Target, the tail assembly chaperone gp38 from Enterobacterales: MKSITVDSTGNITGMYLSEDDISPVAGIIAVGLSDDDWKSVGPGYTYVNGSLIPPAAKTPEEVLAEQNAGKVAVNTAKKTELIAAATDRISVLQDAVDLEMATEDEAAALPLWKKYRVLLSRVDVQSPAPIVWPDKPSA

Starting design, a 77-residue minibinder: QSLEARLRRVKSPMLVELPEVVVEVKRRGNTAYVYPVGEEEPVARVEVRDGRYFLVWRPDPNFSPEVAERILEFLLQ

The predicted pose of the binder on its target:
Amino acid sequence: MKSITVDSTGNITGMYLSEDDISPVAGIIAVGLSDDDWKSVGPGYTYVNGSLIPPAAKTPEEVLAEQNAGKVAVNTAKKTELIAAATDRISVLQDAVDLEMATEDEAAALPLWKKYRVLLSRVDVQSPAPIVWPDKPSA
Amino acid sequence: QSLEARLRRVKSPMLVELPEVVVEVKRRGNTAYVYPVGEEEPVARVEVRDGRYFLVWRPDPNFSPEVAERILEFLLQ
């Protein structure tokens, strides 16, 4: 089932993928969509008199701004996750070194992970150029 | 494998990186909540009950029906 829920003014309140019919709350109706309508539906669409109504056309400037914001959001999330993972790894390696429990491999890995985290911190997620991510240490 | 078992294999929390969006998935029982990174409110949830799935999401510029289908496939693989 590919369906939407619609309020009394034609606004889409939810989008659903399910095996069974959905049971919306009062004042909301559930409408099954064709495969073609499902491919096109999105923010700003309304459902009026059995038809999806597209939003007003966006300017090229609005389209570009949305694409850029999406890229920044994706890259910011990746940078944050990679730094968090590197920080966790460094913490364990640093503890092993501090406690004189580090193997040779652990002691050699620590500065590589520290360098990696420094390089990650310098990644400019706002840059219009494609981002070159630092290589993760193998250890 | 049942859908319930497949959903229970999902790490919680788990980061899912797609070309269009990065989301964090937090599973609570037979429901997985999907959060855009940095947001406190989920954009979507997947419920599994009696061998059937139910995915619901709000209209969102970065969470299209295509993205929703990929998330569903990933979570129930």

The site centred on a target strand containing Met15, Tyr16, Leu17 and Ser18. The binder laid its fifth strand alongside it, with backbone hydrogen bonds from binder Leu55 to target Leu17 and from binder Trp57 to target Met15. At one end, binder Arg52 formed a salt bridge with Asp20 in an acidic target loop. At the other, binder Pro59 and Pro61 rested against target Ile12 and Pro43, respectively, while Pro65 and Glu69 of the binder's second helix met target Trp38. All structures and changes in binding described here were computed, not measured.

The first design carried W57F, in the binder's fifth strand, and the edit was predicted to help binding greatly. Tryptophan had spread across target Met15, Tyr16, Leu17 and Trp38. Phenylalanine touched only Met15 and Trp38, and it kept the backbone hydrogen bond to Met15. Nearby, binder Pro59 gained contact with target Gly42, while binder Pro65 lost contact with Met15. The smaller ring may have let the paired strands settle more comfortably, even though it reached less of the target. W57F was carried forward as the running best.

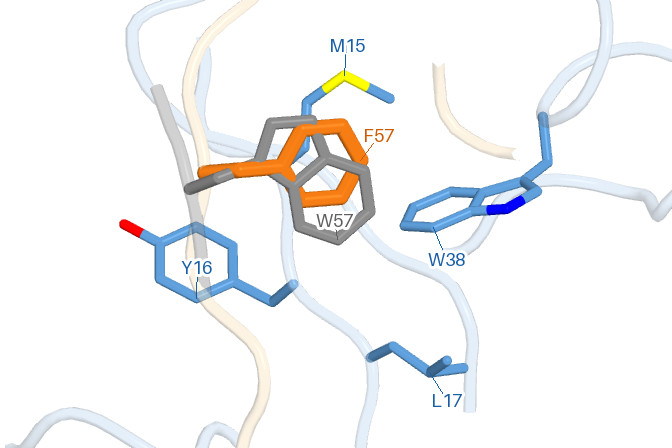
W57F is shown with the old side chain in gray, the new one in orange, and target Met15, Tyr16, Leu17 and Trp38 in blue. Here and below, any dashes link polar atoms that lie close in one sampled model; only those that persist from model to model count as bonds in the text.

The R52V variant was predicted to bind the target worse than the running best. Binder Arg52, at the other end of the same strand, had lain against target Asp20 and paired with its charge. Valine only grazed target Glu19 and Asp20. A short hydrocarbon side chain presumably had little to offer these carboxylates, and the edit was dropped.

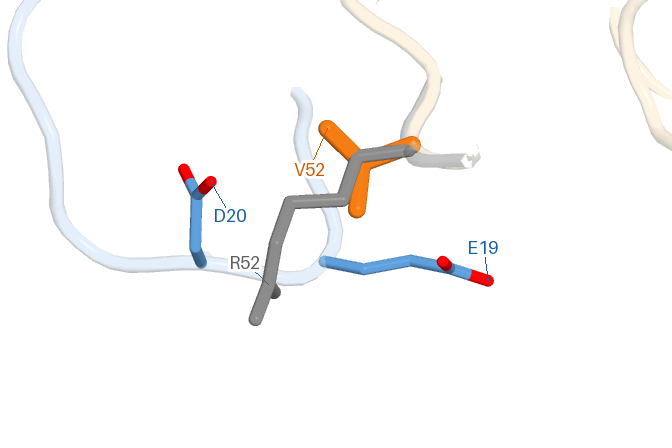
R52V is shown beside target Glu19 and Asp20.

Next came P61E, in the binder loop after the fifth strand, with no real change from the running best predicted. The proline's contact with target Pro43 disappeared, and binder Tyr53 lost touch with target Leu17. The glutamate formed a salt bridge with target Lys58 but also sat near the like charge of target Glu66. Gains and losses may have cancelled out, and proline stayed.

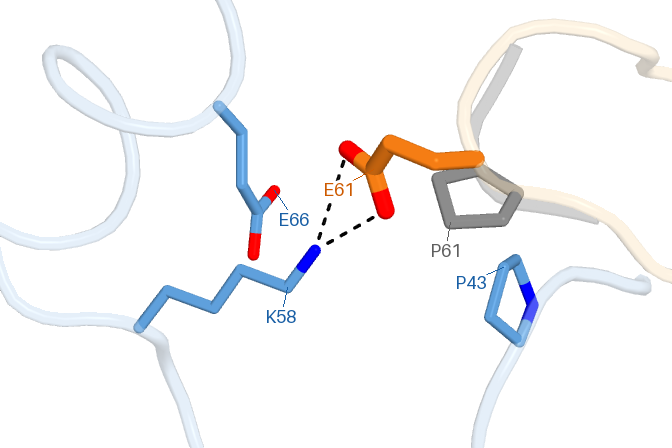
P61E is shown with target Pro43, Lys58 and Glu66, the old binder laid onto the new pose.

With P61V, modelled affinity fell far below the running best. Valine made only glancing contact with target Pro43, where proline had sat against it. Binder Pro59 also shifted from target Gly42 to Thr13 and Gly14, which suggested a repositioned loop. One reading was that both replacements gave up a useful proline contact, but only glutamate brought a salt bridge in exchange.

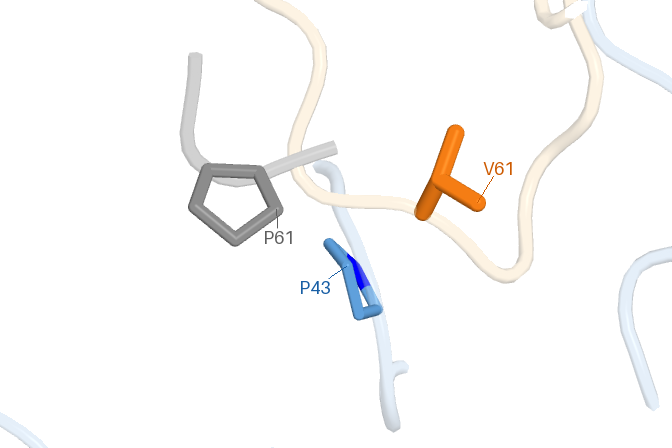
P61V is shown with target Pro43, the old binder laid onto the new pose.

For this binder, E69D in the second helix was computed to be about neutral for binding. Glutamate had touched target Leu17 and hydrogen-bonded to target Trp38, whereas aspartate, one methylene shorter, scarcely reached either. Meanwhile binder Tyr53 gained a backbone hydrogen bond to target Glu19, and binder Phe54 met target Tyr16. Either those gains compensated or the Trp38 hydrogen bond was worth little. Glu69 was retained.

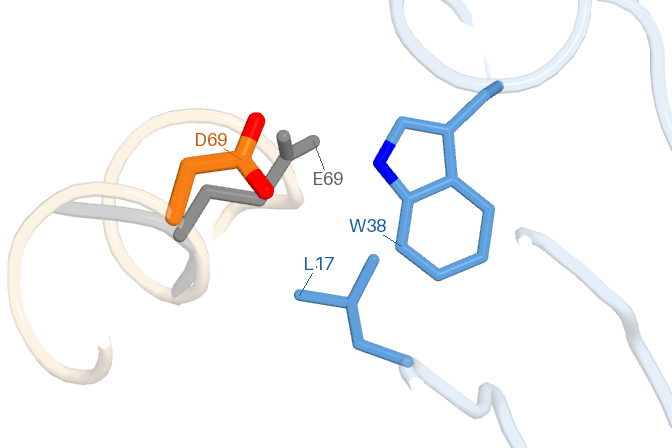
E69D is shown with target Leu17 and Trp38, the old binder superimposed on the new pose.

The V56S variant, edited within the fifth strand, was predicted to bind better than the running best. Serine lay against target Tyr16 just as valine had, so the visible differences were elsewhere. Binder Phe54 gained contact with Tyr16, binder Pro65 regained target Met15, and binder Pro59 moved from target Gly42 to Pro43. Valine usually suits a strand better than serine does, but here a smaller side chain may have let its neighbours approach the target more closely. V56S joined W57F in the running best.

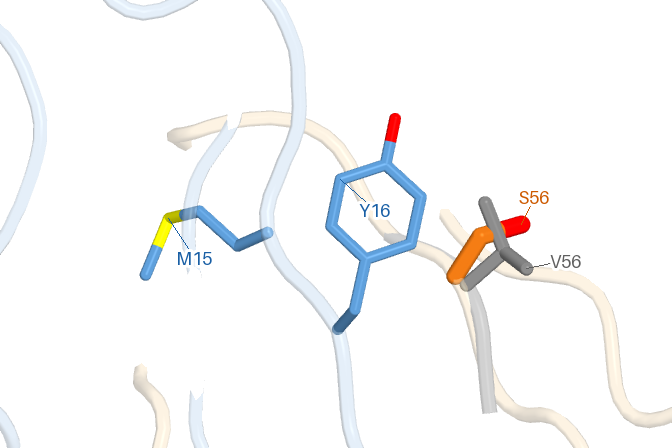
V56S is shown with target Met15 and Tyr16, the old binder laid onto the new pose.

The design with R52D came out as a large predicted regression from that new running best. Arginine had contacted target Glu19 and formed the salt bridge with target Asp20. Aspartate placed a negative charge close to both. Turning attraction into repulsion was the likely cause, and a new contact between binder Phe54 and target Pro24 did not make up for it.

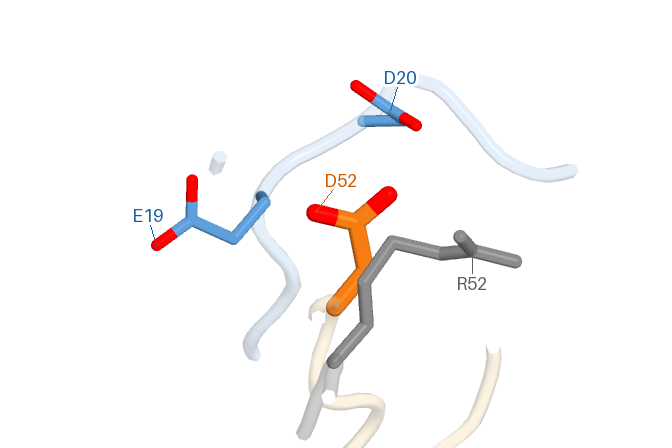
R52D is shown beside target Glu19 and Asp20.

With L55I, in the middle of the pairing strand, predicted affinity diminished versus the running best. The backbone hydrogen bond to target Leu17 survived, and isoleucine added a contact with that residue which leucine lacked in the running best. The contacts therefore did not explain the loss. Branching next to the backbone may have been an awkward fit here.

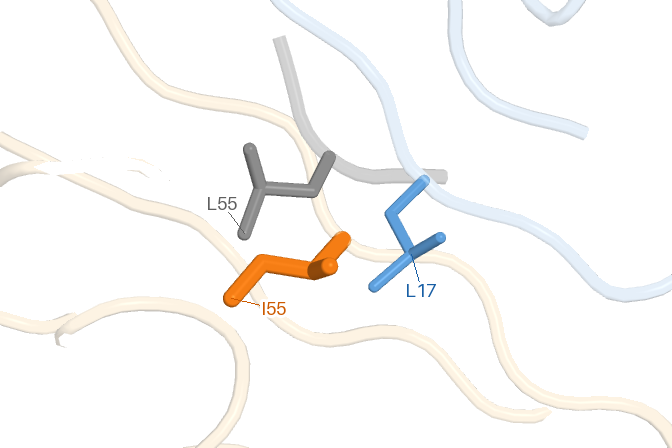
L55I is shown next to target Leu17.

At the same binder position, L55W was predicted to hinder binding severely. Tryptophan also kept the backbone hydrogen bond and leaned on target Leu17, so again no lost contact accounted for the result. Taken with isoleucine, it suggested a space suited to leucine's shape, in which extra bulk cost more than a moved branch. Leu55 stayed.

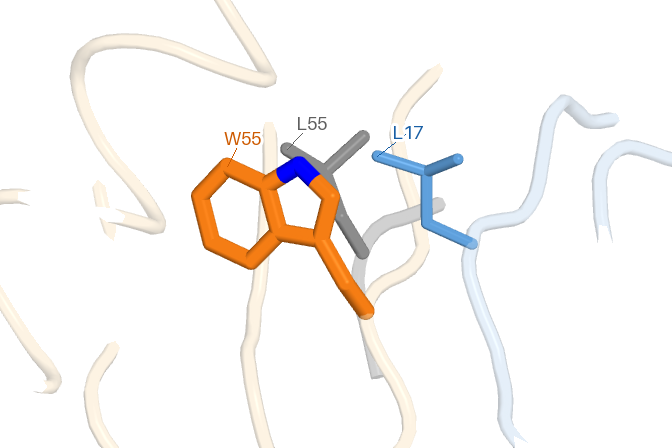
L55W is shown next to target Leu17.

The R52Q variant was expected to bind about as well as the running best. Glutamine gave up the salt bridge with target Asp20 but stayed against target Glu19. Set beside valine and aspartate, this implied that a positive charge was optional at binder position 52. A fairly long, polar side chain with no negative charge appeared to be enough. With nothing gained, arginine remained.

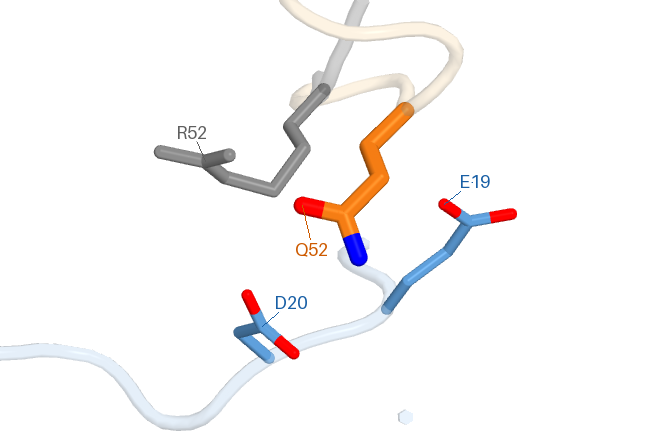
R52Q is shown beside target Glu19 and Asp20.

The next design, V22I in the binder's second strand, amounted to no predicted change from the running best. Valine had only brushed Ala73 and Val74 on a target helix, while the longer isoleucine made fuller contact with target Val74 and Ala77. Extra hydrophobic contact away from the paired strands seemed to count for little, and the edit was not kept.

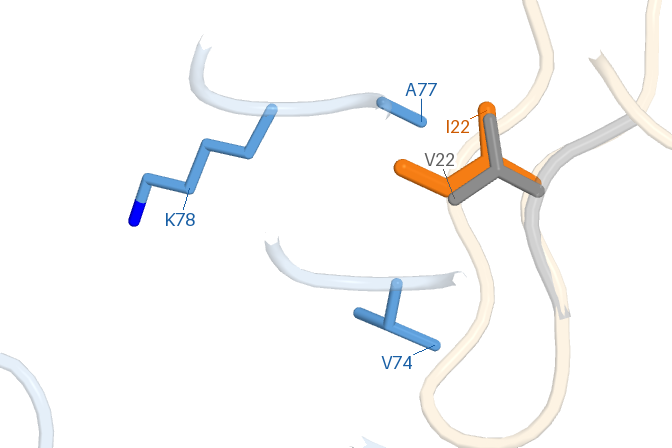
V22I is shown with target Val74, Ala77 and Lys78, the old binder laid onto the new pose.

With E17W, in the binder's first strand, computed affinity dropped below the running best. Glutamate had hardly reached target Val74. Tryptophan lay across target Ala77, Lys78 and Glu81 and hydrogen-bonded to Glu81. Those added contacts did not account for the drop, though a large ring may have shielded charged target side chains from water without repaying the cost.

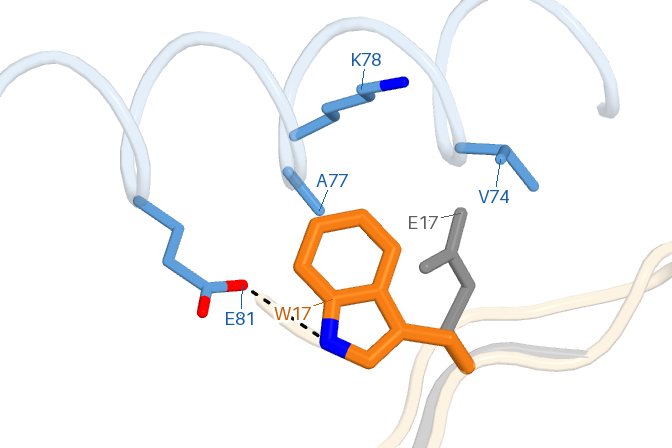
E17W is shown with target Val74, Ala77, Lys78 and Glu81, the old binder superimposed on the new pose.

In the binder's first helix, L3H was predicted to leave binding about where it was. Leucine had only skimmed target Glu19, and histidine made no consistent contact with the target. Binder Tyr53 gained a backbone-to-backbone hydrogen bond with Glu19, without evident benefit. Position 3 was probably too peripheral to matter much, and the running best was unchanged.

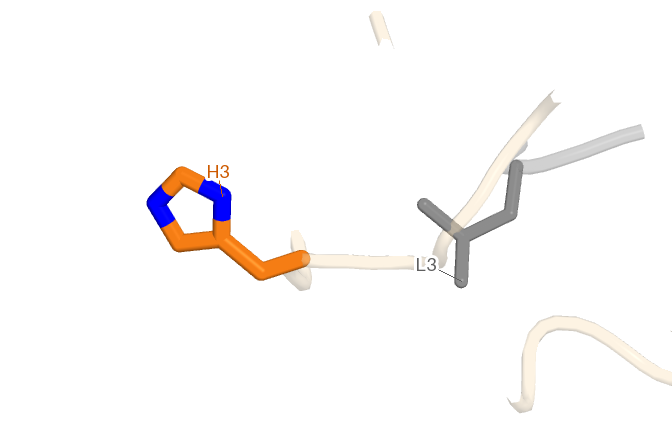
L3H is shown with the old binder laid onto the new pose and no target residue near enough to draw.

The E69L variant was modelled as binding worse than the running best. Leucine still touched target Trp38, but its side chain could not hydrogen-bond to it. Both this position and binder Leu72 lost contact with target Leu17, and binder Tyr53 lost target Ser18. Since aspartate had been tolerated earlier without the hydrogen bond, that bond alone was an unlikely explanation. The loss of a polar, acidic side chain, or the loosening along the target strand, fitted better.

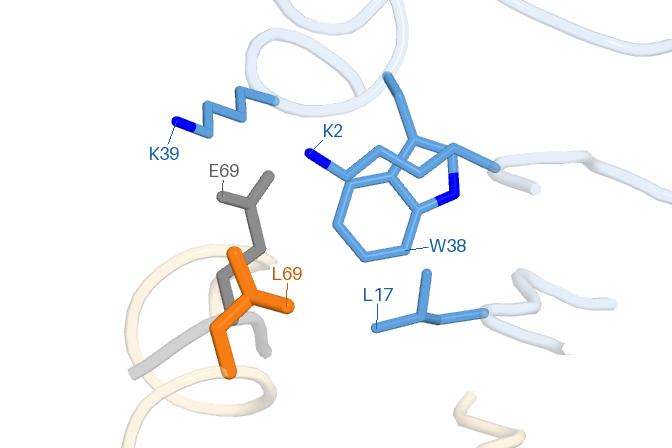
E69L is shown with target Lys2, Leu17, Trp38 and Lys39.

The design with P65R, earlier in the binder's second helix, was a steep predicted step back from the running best. Proline had nestled against target Met15 and Trp38. Arginine left Met15, lay along target Trp38 and Lys39, and hydrogen-bonded to their backbones. Binder Pro59 also lost Met15, and binder Phe54 lost target Tyr16. The new polar bonds apparently could not replace a compact hydrophobic fit.

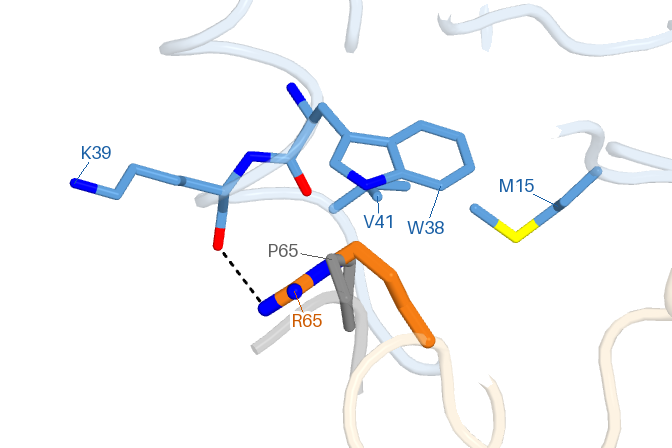
P65R is shown with target Met15, Trp38, Lys39 and Val41.

With P65I, predicted affinity was greatly diminished versus the running best. Isoleucine kept the contacts with target Met15 and Trp38 and added target Val41. However, binder Pro59 and Pro61 both came away from target Pro43, and binder Phe54 again lost target Tyr16. Hydrophobicity alone thus seemed insufficient. Both replacements suggested that proline's small, rigid ring helped position the helix and the loop before it.

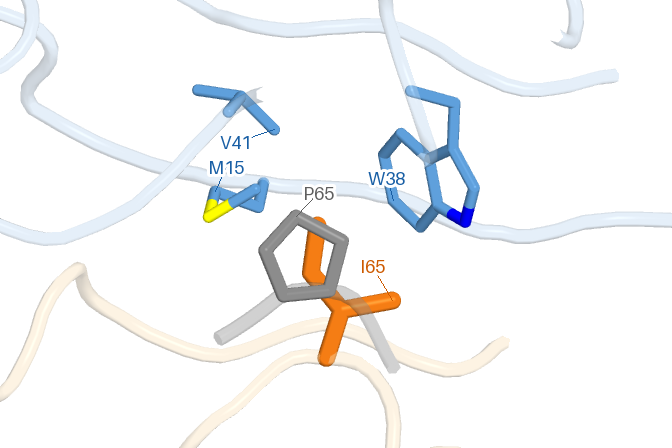
P65I is shown with target Met15, Trp38 and Val41.

The best design overall carried W57F and V56S, and it was predicted to bind far better than the start, with a confidently modelled interface. Its sequence was: QSLEARLRRVKSPMLVELPEVVVEVKRRGNTAYVYPVGEEEPVARVEVRDGRYFLSFRPDPNFSPEVAERILEFLLQ

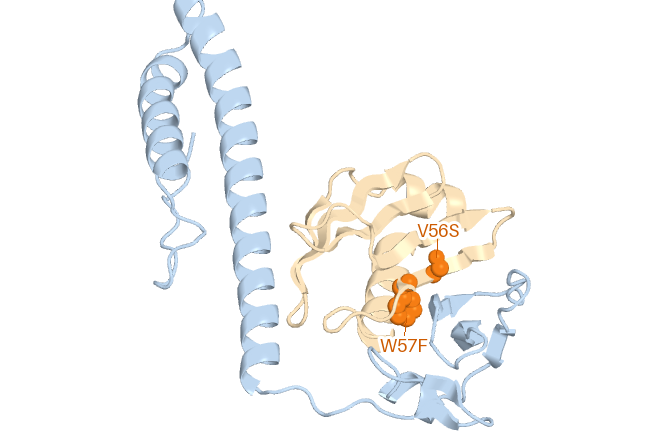
The whole final complex is shown with the target in pale blue, the binder in pale orange, and the V56S and W57F side chains as orange spheres.

Against this target, the predictions favored a binder strand paired with the backbone of target Met15 and Leu17, with binder Tyr53 and Phe54 covering the neighbouring surface. Fit seemed to matter more than size along that strand: phenylalanine ranked above tryptophan at 57, serine above valine at 56, and leucine above isoleucine or tryptophan at 55. Facing target Glu19 and Asp20, binder position 52 did best with a long polar side chain, either arginine or glutamine.

Beyond the strand, the predictions favored binder Pro65 against target Met15 and Trp38, an acidic residue at binder position 69, and binder Pro61 against target Pro43, with glutamate a tolerated alternative there. They argued against a negative charge or a short hydrophobic side chain at binder position 52, valine at 61, bulkier replacements at 65 and leucine at 69. Reaching for more contact with the target between Val74 and Glu81 brought no predicted gain from binder position 22 and a predicted loss from position 17.